Designing a Minibinder for a Pyridoxamine 5'-Phosphate Oxidase N-Terminal Domain-Containing Protein

What chemical problem does this site pose? It is a greasy surface with a polar rim. The target, a pyridoxamine 5'-phosphate oxidase N-terminal domain-containing protein from Bacillales, offers L118, L121 and L122 on a helix, with I125 in the loop just after it and I56 and A57 in a second loop. Q117 and T124 add polar groups, and D126 adds a negative charge. A binder has to cover the oily part without stranding the polar part. Every structure and every outcome described here is computed, not measured, and whether any of these designs really binds is unknown.

Target sequence: MVATINIDKVKSRYDAFVTSRKTIVISSNDADGNPFISYAPFIRHEGKLYIYISAIAEHYNFIEQNKTIQIMMLADEQGTKNLFARERLYFKCTAENIGNDNLEAIFEKMTAIHGSQLIQLLRTIDMSIFELTPLDGRYVIGFGQAFTVDFATEKLEHIVVEKK

What does the starting binder bring to it? It is a 65-residue helical minibinder. From its helix 2, D27 and L30 lie against the target's Q117, L30 also touches L118, M33 meets L121, and Q37 hydrogen-bonds to T124. From helix 3, R44 hydrogen-bonds to the backbone of T124, I47 covers I125, K48 pairs with D126, F51 sits among L118, L122 and I125, and A52 fits against I56 and A57. K54, in the loop that follows, also touches I56. This design is the first incumbent, and each mutant is compared with the incumbent of the moment.

Starting binder sequence: RSLYDFSNSEMAEVLEQLADGTMEWSDEMLDRMTEMQEQSPEFRAGIKAYFAGKPIGPYIRRLRQ

The predicted pose of the binder on its target:
């Protein structure tokens, strides 16, 4: 028998976790369809995620060629009492290269995190903004404590697997 | 525009600091790197390679020729 989950407490923990993360791990496919792993700093804006990546980086081309990716936010190893139950959030996403133009709100958020001098430098070296639209998501905080997530609405539902 | 001419040795030193992880990411250093990029296509290519996760050794060597 499973104790009743307090979804409001889970939501509060989710909000704190997402707010504390500044990078995502990215799973994409290379030109041969084999798995590729990378990472990028990201920002959240209006229910989506945004990353800023180099036009000559491998994952730039892989994501453009196959726009369906997975992403993960993962808690630090330090401070995780049981690494088999490490707090994490992952999503299937679609990704679109949206360039650099008319993105003042995105660049303002990036500037607030990274500083204007670094962002100015990055804007000179062939970087582009990719807009990630989250689809299916999972938030896991421990054994038997997994939740489906709609990233845009921040709606979480407990995943209960009954023993057969 | 920059009022300074940077030597290839100075620009190579910046790329070497990136490669060996000793770069201090101060606003002054970032401003200087921006000025170096305006002066040197080779330095800019090195910076571009760095942020793409690619080796920067070739650019260091070309600057030091």
């Amino acid at each position: 028998m499973v104790a009743t989950i307090n979804i409001d407490k889970v939501k509060s923990r989710y909000d704190a976790f997402v707010t504390s993360r500044k990078t995502i791990v990215i799973s994409s496919n290379d030109a041969d369809g084999n798995p590729f792993i990378s990472y990028a700093p990201f920002i959240r804006h209006e229910g989506k995620l945004y990353i800023y990546i180099s036009a000559i980086a491998e994952h730039y081309n892989f994501i453009e060629q196959n726009k369906t990716i997975q992403i993960m936010m993962l808690a630090d190893e330090q401070g995780t009492k049981n690494l088999f139950a490490r707090e994490r959030l992952y999503f299937k996403c679609t990704a679109e290269n949206i360039g650099n133009d008319n993105l003042e709100a995105i660049f303002e958020k990036m500037t607030a995190i990274h500083g204007s001098q670094l962002i100015q430098l990055l804007r000179t070296i062939d970087m582009s903004i990719f807009e990630l639209t989250p689809l299916d998501g999972r938030y896991v905080i421990g054994f038997g404590q997994a939740f489906t997530v709609d990233f845009a609405t921040e709606k979480l539902e407990h995943i209960v697997v009954e023993k057969k | 525009r920059s009022l300074y001419d940077f030597s290839n040795s100075e620009m190579a030193e910046v790329l070497e600091q990136l490669a060996d992880g000793t770069m201090e990411w101060s606003d002054e250093m970032l401003d200087r790197m921006t000025e170096m990029q305006e002066q040197s296509p080779e330095f800019r290519a090195g910076i571009k390679a760095y942020f793409a996760g690619k080796p920067i050794g070739p650019y260091i060597r070309r600057l030091r020729q």

In a hypothetical where the incumbent acquires A49F + F51L, which direction would binding move? Downward, and by a large margin, according to the prediction. Both changes are in helix 3. In the incumbent, F51 fills the space between the target's L118, L122 and I125, while A49 only grazes I56. The mutant has no reliably modelled placement, so its new contacts cannot be read. One inference is that leucine, smaller and not aromatic, fills F51's place less well, but the bulk added at 49 could be equally to blame. The starting design remains the incumbent.

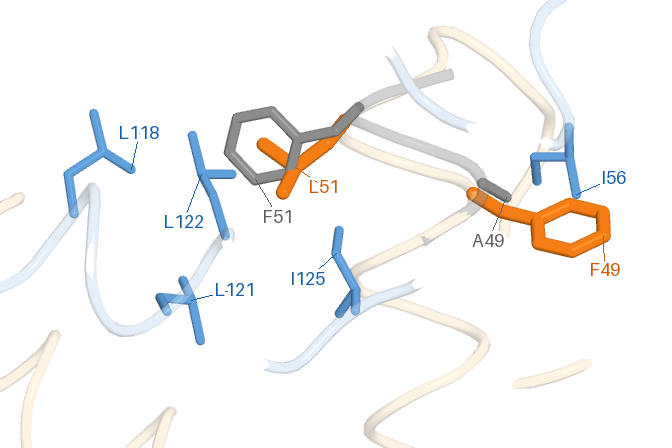
A49F + F51L in close-up, with the old side chains in gray, the new ones in orange and the target's I56, L118, L121, L122 and I125 in blue. Only one of the repeated predictions is pictured each time, with dashes for its possible hydrogen bonds; the text goes by what most predictions agree on, which may be fewer bonds.

Is the K48N mutant a poorer binder of the target than the incumbent? Yes, a poorer binder is predicted. In helix 3, K48 forms a salt bridge with the target's D126 and lies along I56 and I125. N48 keeps I125 and hydrogen-bonds to the backbone of D126, but gives up I56 and the salt bridge. R44 picks up contact with I125 and a salt bridge with D126, yet the mutant still ranks lower. A likely reason is that asparagine is shorter and uncharged, so it replaces only part of what lysine did. The starting design stays in place.

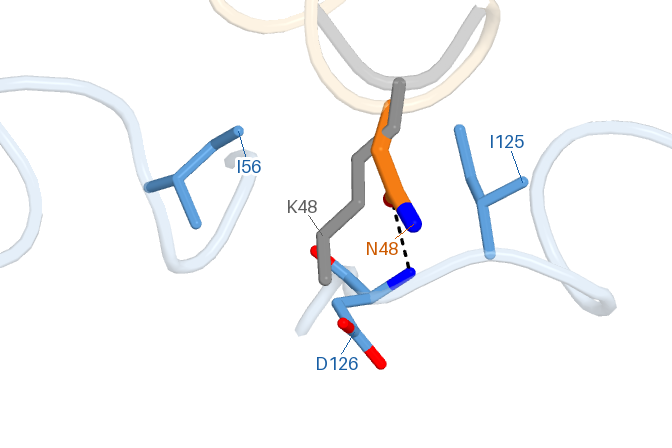
K48N in close-up, with the target's I56, I125 and D126.

Does E38K bring about stronger binding than that of the incumbent? Yes, stronger binding is the prediction. The change swaps a negative charge for a positive one in helix 2, but neither E38 nor K38 holds a steady contact with the target. The contacts therefore do not explain the gain. E38K is carried forward, and the starting design with this change is the new incumbent.

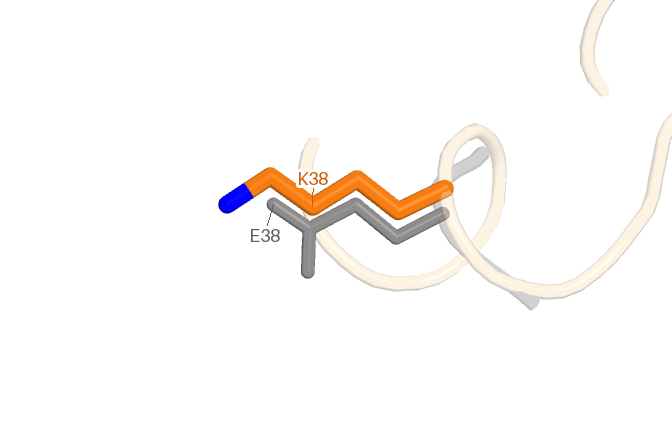
E38K in close-up, with no target residue near enough to be drawn.

How should the K48N mutant be ranked against the incumbent, now that K38 is present? Below it, the model predicts. K48 again starts with the D126 salt bridge and its contacts with I56 and I125. This time N48 keeps only I56, losing both I125 and any interaction with D126. The shorter, neutral side chain probably accounts for this, as it could in the earlier background. The incumbent keeps K48.

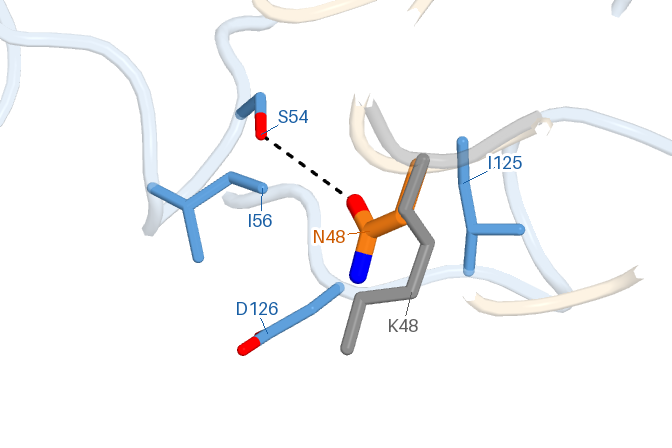
K48N in close-up on the E38K background, with the target's S54, I56, I125 and D126.

Can the R44Y mutant out-bind the incumbent? No, it is expected to fall short. R44, in helix 3, does three jobs here: it hydrogen-bonds to the backbone of the target's T124, lies against I125 and forms a salt bridge with D126. Y44 retains the first two and loses the third. Around it, F51 gains L121, while M33 loses L121 and I47 loses I125. The plainest inference is that tyrosine, having no positive charge, cannot answer D126. R44 stays.

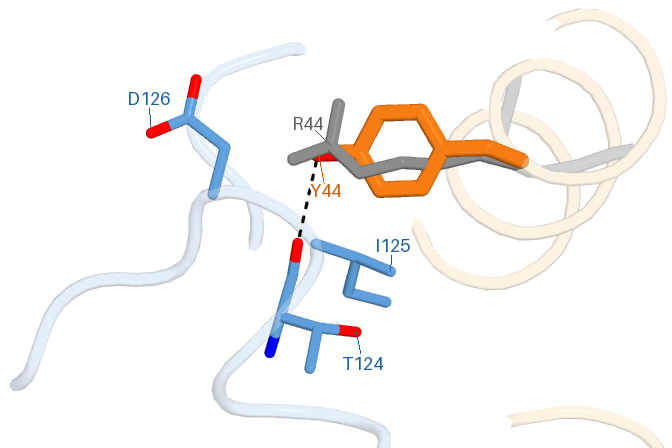
R44Y in close-up, with the target's T124, I125 and D126.

Is I47E an upgrade? No, it is a predicted downgrade, and a large one. I47 sits in helix 3 with its oily side chain against the target's I125. With E47 in its place, the model finds no dependable way to dock the binder. A reasonable inference is that a negative charge is costly where a greasy side chain was covering another greasy one. Because this is the only change, the loss belongs to position 47. The incumbent is still the starting design plus E38K.

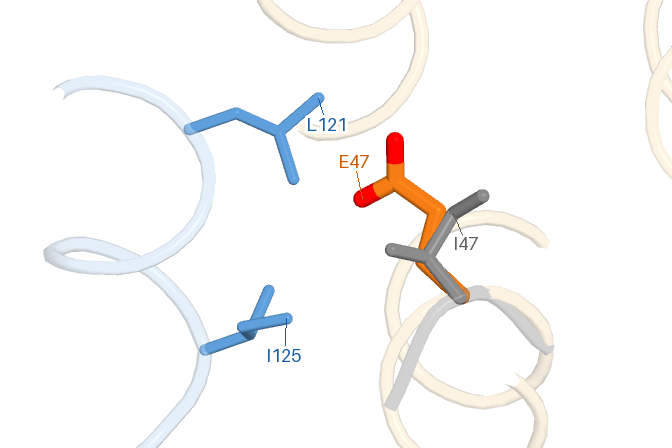
I47E in close-up, with the target's L121 and I125.

In a hypothetical where the incumbent acquires I47L + R61E, which direction would binding move? Upward, most likely, by the model's reckoning. In helix 3, I47 touches the target's I125, and L47 touches both I125 and L121. R61, in helix 4, has no steady contact with the target, and neither does E61. Elsewhere, F51 lets go of L118. The extra oily contact made by leucine is a plausible source of the gain, but the two changes were not separated, so R61E may contribute too. Both are carried forward, and the incumbent now holds E38K, I47L and R61E.

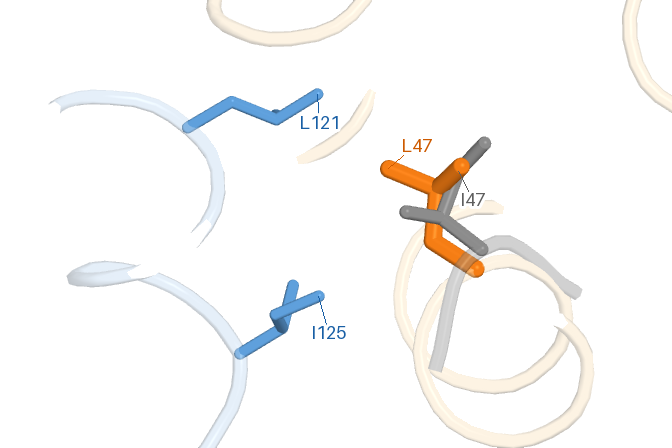
I47L in close-up, from the mutant that also carries R61E, with the target's L121 and I125.

Is the R44Q + A52K mutant a poorer binder of the target than the incumbent? Yes, much poorer, the prediction says. R44 hydrogen-bonds to the backbone of the target's T124 and covers I125; A52, further along helix 3, nestles against I56 and A57. The mutant gives no trustworthy pose, so neither new side chain's contacts can be described. Lysine is long and charged where alanine was small and nonpolar, which may be one cause, though the pair cannot be untangled here. Neither change is kept.

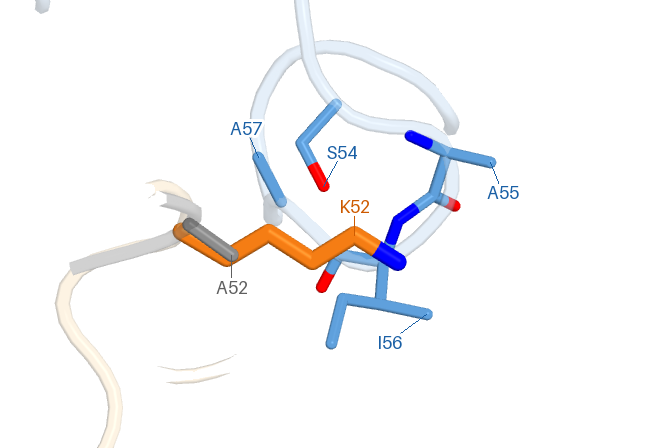
A52K in close-up, with the mutant laid onto the earlier design's pose beside the target's S54, A55, I56 and A57.

Does L30H + R44W bring about stronger binding than that of the incumbent? No, binding is predicted to weaken severely. L30, in helix 2, rests on the target's Q117 and L118, and R44 works at T124 and I125. Once both are replaced, the modelled complex is too uncertain to interpret. Histidine is more polar than leucine, and tryptophan lacks arginine's charge, so either could be the weak point. The incumbent does not change.

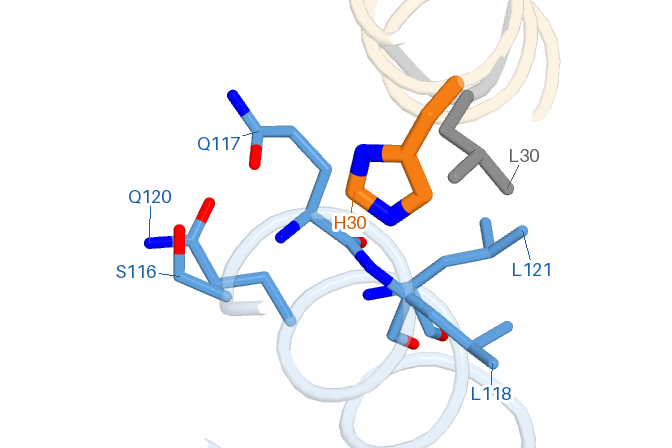
L30H in close-up, with the mutant laid onto the earlier design's pose beside the target's S116, Q117, L118, Q120 and L121.

How should the R44K + F51I mutant be ranked against the incumbent? Far below it, as predicted. K44 keeps the hydrogen bond to the backbone of the target's T124 but drops I125. I51 holds L122 and I125 and even adds M127. The losses spread further, as Q37 leaves T124 and both L47 and K48 leave I125. Isoleucine is smaller than phenylalanine and has no aromatic ring, which may loosen the packing, but the lysine could share the fault. Both original residues stay.

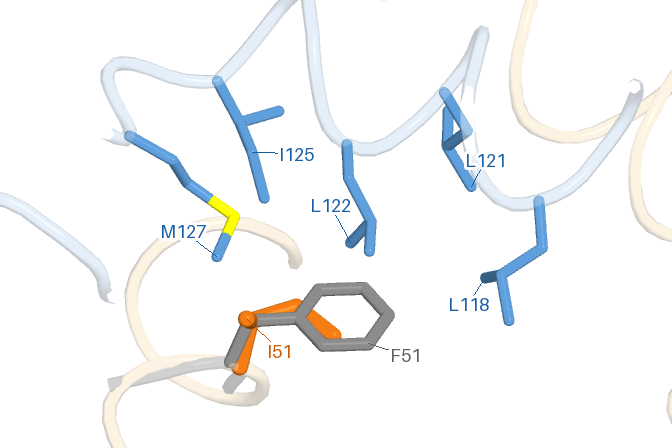
F51I in close-up, from the mutant that also carries R44K, with the target's L118, L121, L122, I125 and M127.

Can the R44Q mutant out-bind the incumbent? No, the prediction has it falling short. Q44 still hydrogen-bonds to the backbone of the target's T124, but it no longer covers I125, and nearby K48 loses its salt bridge with D126. Glutamine is shorter than arginine and neutral, so a loss of reach and charge is the likely explanation. This change stands alone, so the cost can be assigned to position 44. The incumbent keeps R44.

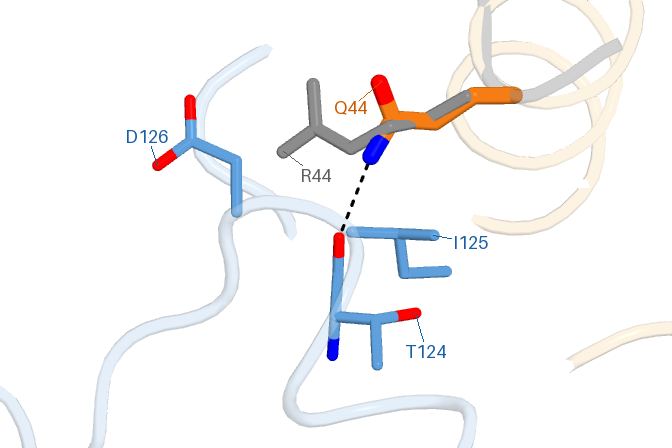
R44Q in close-up, with the target's T124, I125 and D126.

Is L30F + R44K an upgrade? No, a downgrade is predicted. F30 touches the same target residues as L30 did, Q117 and L118. K44 keeps its hydrogen bond to the backbone of T124 and loses I125, which L47 also gives up. Q37 exchanges its packing on T124 for a hydrogen bond to it. The visible losses gather around I125, which hints at the lysine, but the phenylalanine was never tried alone. L30 and R44 remain.

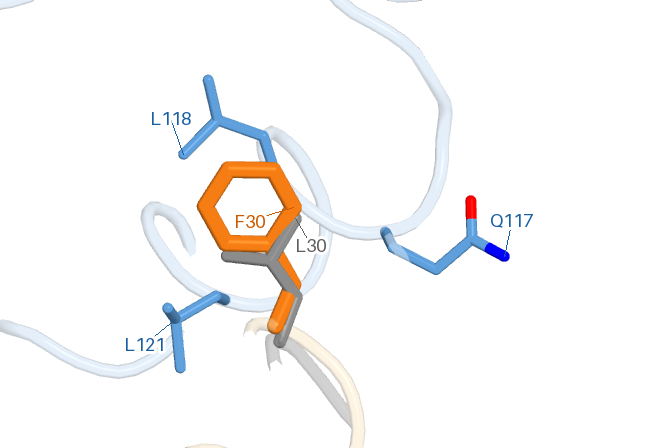
L30F in close-up, from the mutant that also carries R44K, with the target's Q117, L118 and L121.

In a hypothetical where the incumbent acquires D27L + A52L, which direction would binding move? Sharply downward, most likely, in the model's view. D27 lies against the target's Q117 from helix 2, and A52 against I56 and A57 from helix 3. The mutant has no reliable pose from which to read new contacts. Leucine is bulkier than alanine at 52 and trades a charge for grease beside polar Q117 at 27; either might do the harm. Neither change is carried forward.

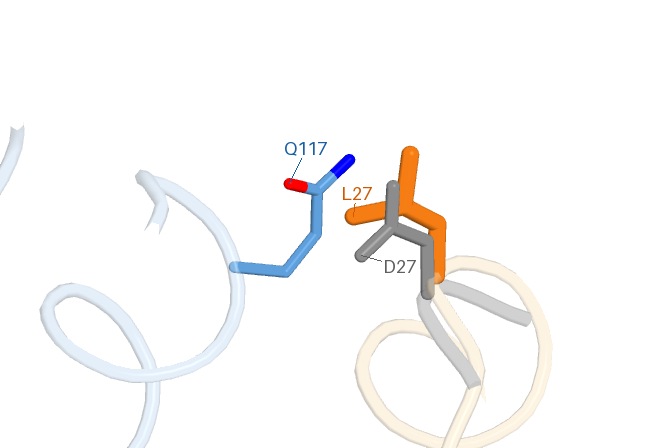
D27L in close-up, with the mutant laid onto the earlier design's pose beside the target's Q117.

Is the D27Y + R44K mutant a poorer binder of the target than the incumbent? Yes, and by a wide margin, in the prediction. D27's contact is with the target's Q117, and R44's are with T124 and I125. No dependable placement emerges for the mutant, so the new contacts are unknown. Tyrosine is larger than aspartate and uncharged, which may not suit the spot by Q117, but the lysine came with it and the blame cannot be divided. The incumbent stands.

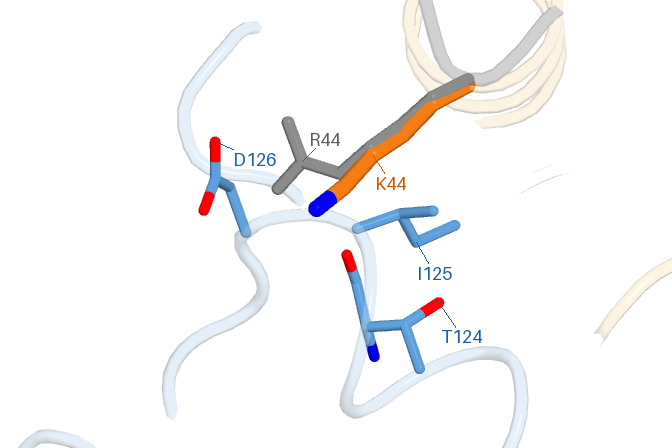
R44K in close-up, with the mutant laid onto the earlier design's pose beside the target's T124, I125 and D126.

Does A45E + K48N bring about stronger binding than that of the incumbent? Yes, stronger binding is predicted. A45, in helix 3, had no steady contact; E45 brings a negative charge close to the target's D126, which is also negative. N48 gives up K48's salt bridge and its contacts with I56 and I125, but hydrogen-bonds to both the side chain and the backbone of D126. L47 loses L121. Those hydrogen bonds may help, but the like charges should not, and the contacts leave the gain only partly explained. K48N ranked lower in two earlier backgrounds, so its benefit here may depend on its partner or on the changes already present. Both are kept, and the incumbent now holds E38K, I47L, R61E, A45E and K48N.

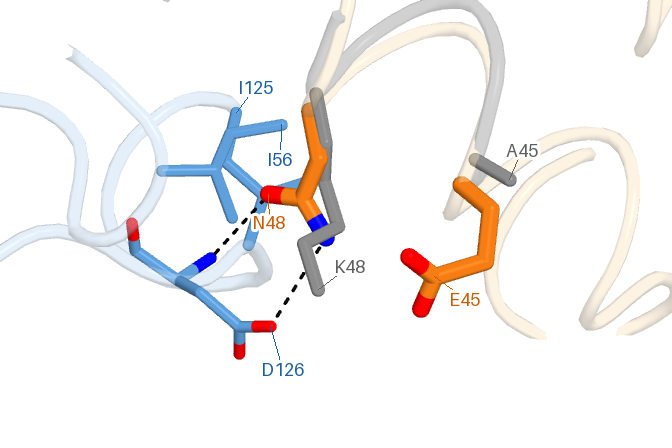
A45E + K48N in close-up, with the target's I56, I125 and D126.

How should the V14T + E42I mutant be ranked against the incumbent? About level with it, by prediction. V14 is in helix 1 and E42 in helix 3, and neither residue has a steady contact with the target before or after the change. With nothing altered at the interface at these positions, a flat result is unsurprising. The incumbent is not replaced.

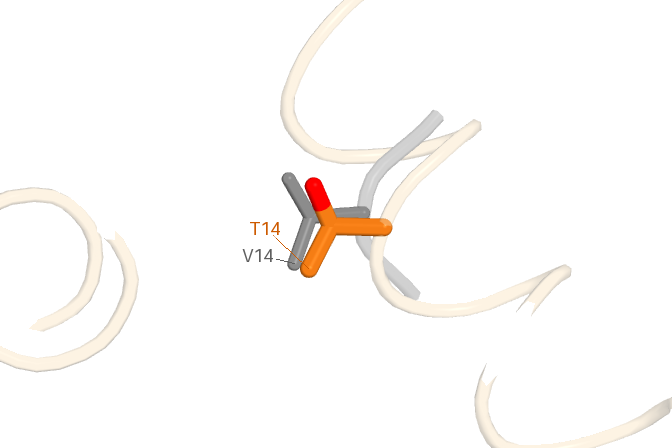
V14T in close-up, from the mutant that also carries E42I, with no target residue near enough to be drawn.

Can the A52Y + K54W mutant out-bind the incumbent? No, it is predicted to fall far short. A52 touches the target's I56 and A57, and K54, in the loop after helix 3, also reaches I56. With two large aromatic side chains in their places, the model offers no pose worth trusting. Crowding around I56 is a fair inference, though which change matters more is unresolved. Neither is kept.

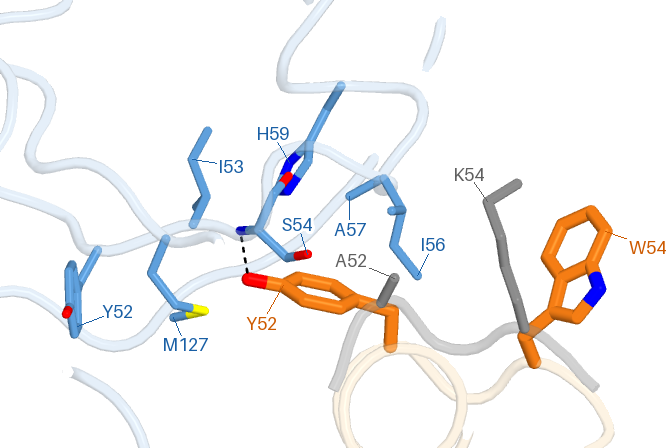
A52Y + K54W in close-up, with the target's own Y52, I53, S54, I56, A57, H59 and M127.

Which design, then, stands at the end? It is the starting binder with E38K, A45E, I47L, K48N and R61E, and it is predicted to bind far better than the start. In its confidently modelled interface, R44 hydrogen-bonds to the backbone of T124, covers I125 and pairs with D126, while N48 hydrogen-bonds to D126.

Final binder sequence: RSLYDFSNSEMAEVLEQLADGTMEWSDEMLDRMTEMQKQSPEFREGLNAYFAGKPIGPYIERLRQ

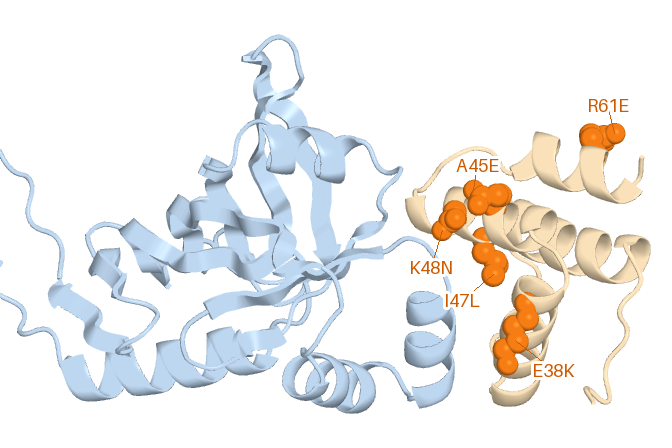
The whole final complex, with the target in pale blue, the binder in pale orange and the side chains that differ from the start as orange spheres.

What does this target want from a binder? The predictions favor an oily side chain at 47 to cover I125: glutamate alone is very costly there, while leucine appears in a better design, though alongside R61E. They favor arginine at 44, where tyrosine and glutamine each rank lower on their own, and where lysine and tryptophan appear only in losing pairs. They also favor keeping phenylalanine at 51, leucine at 30, aspartate at 27 and a small alanine at 52, but more tentatively, since every replacement at these positions came with another change.

What calls for caution? Position 48 depends on context: lysine beats asparagine in two backgrounds, yet asparagine belongs to the final design, where it arrived with A45E. E38K helps without touching the target, so useful positions are not always at the interface. What the predictions advise against most clearly is a negative charge at 47 or the loss of arginine at 44; bulk at 52 is a strong suspect, not a settled one.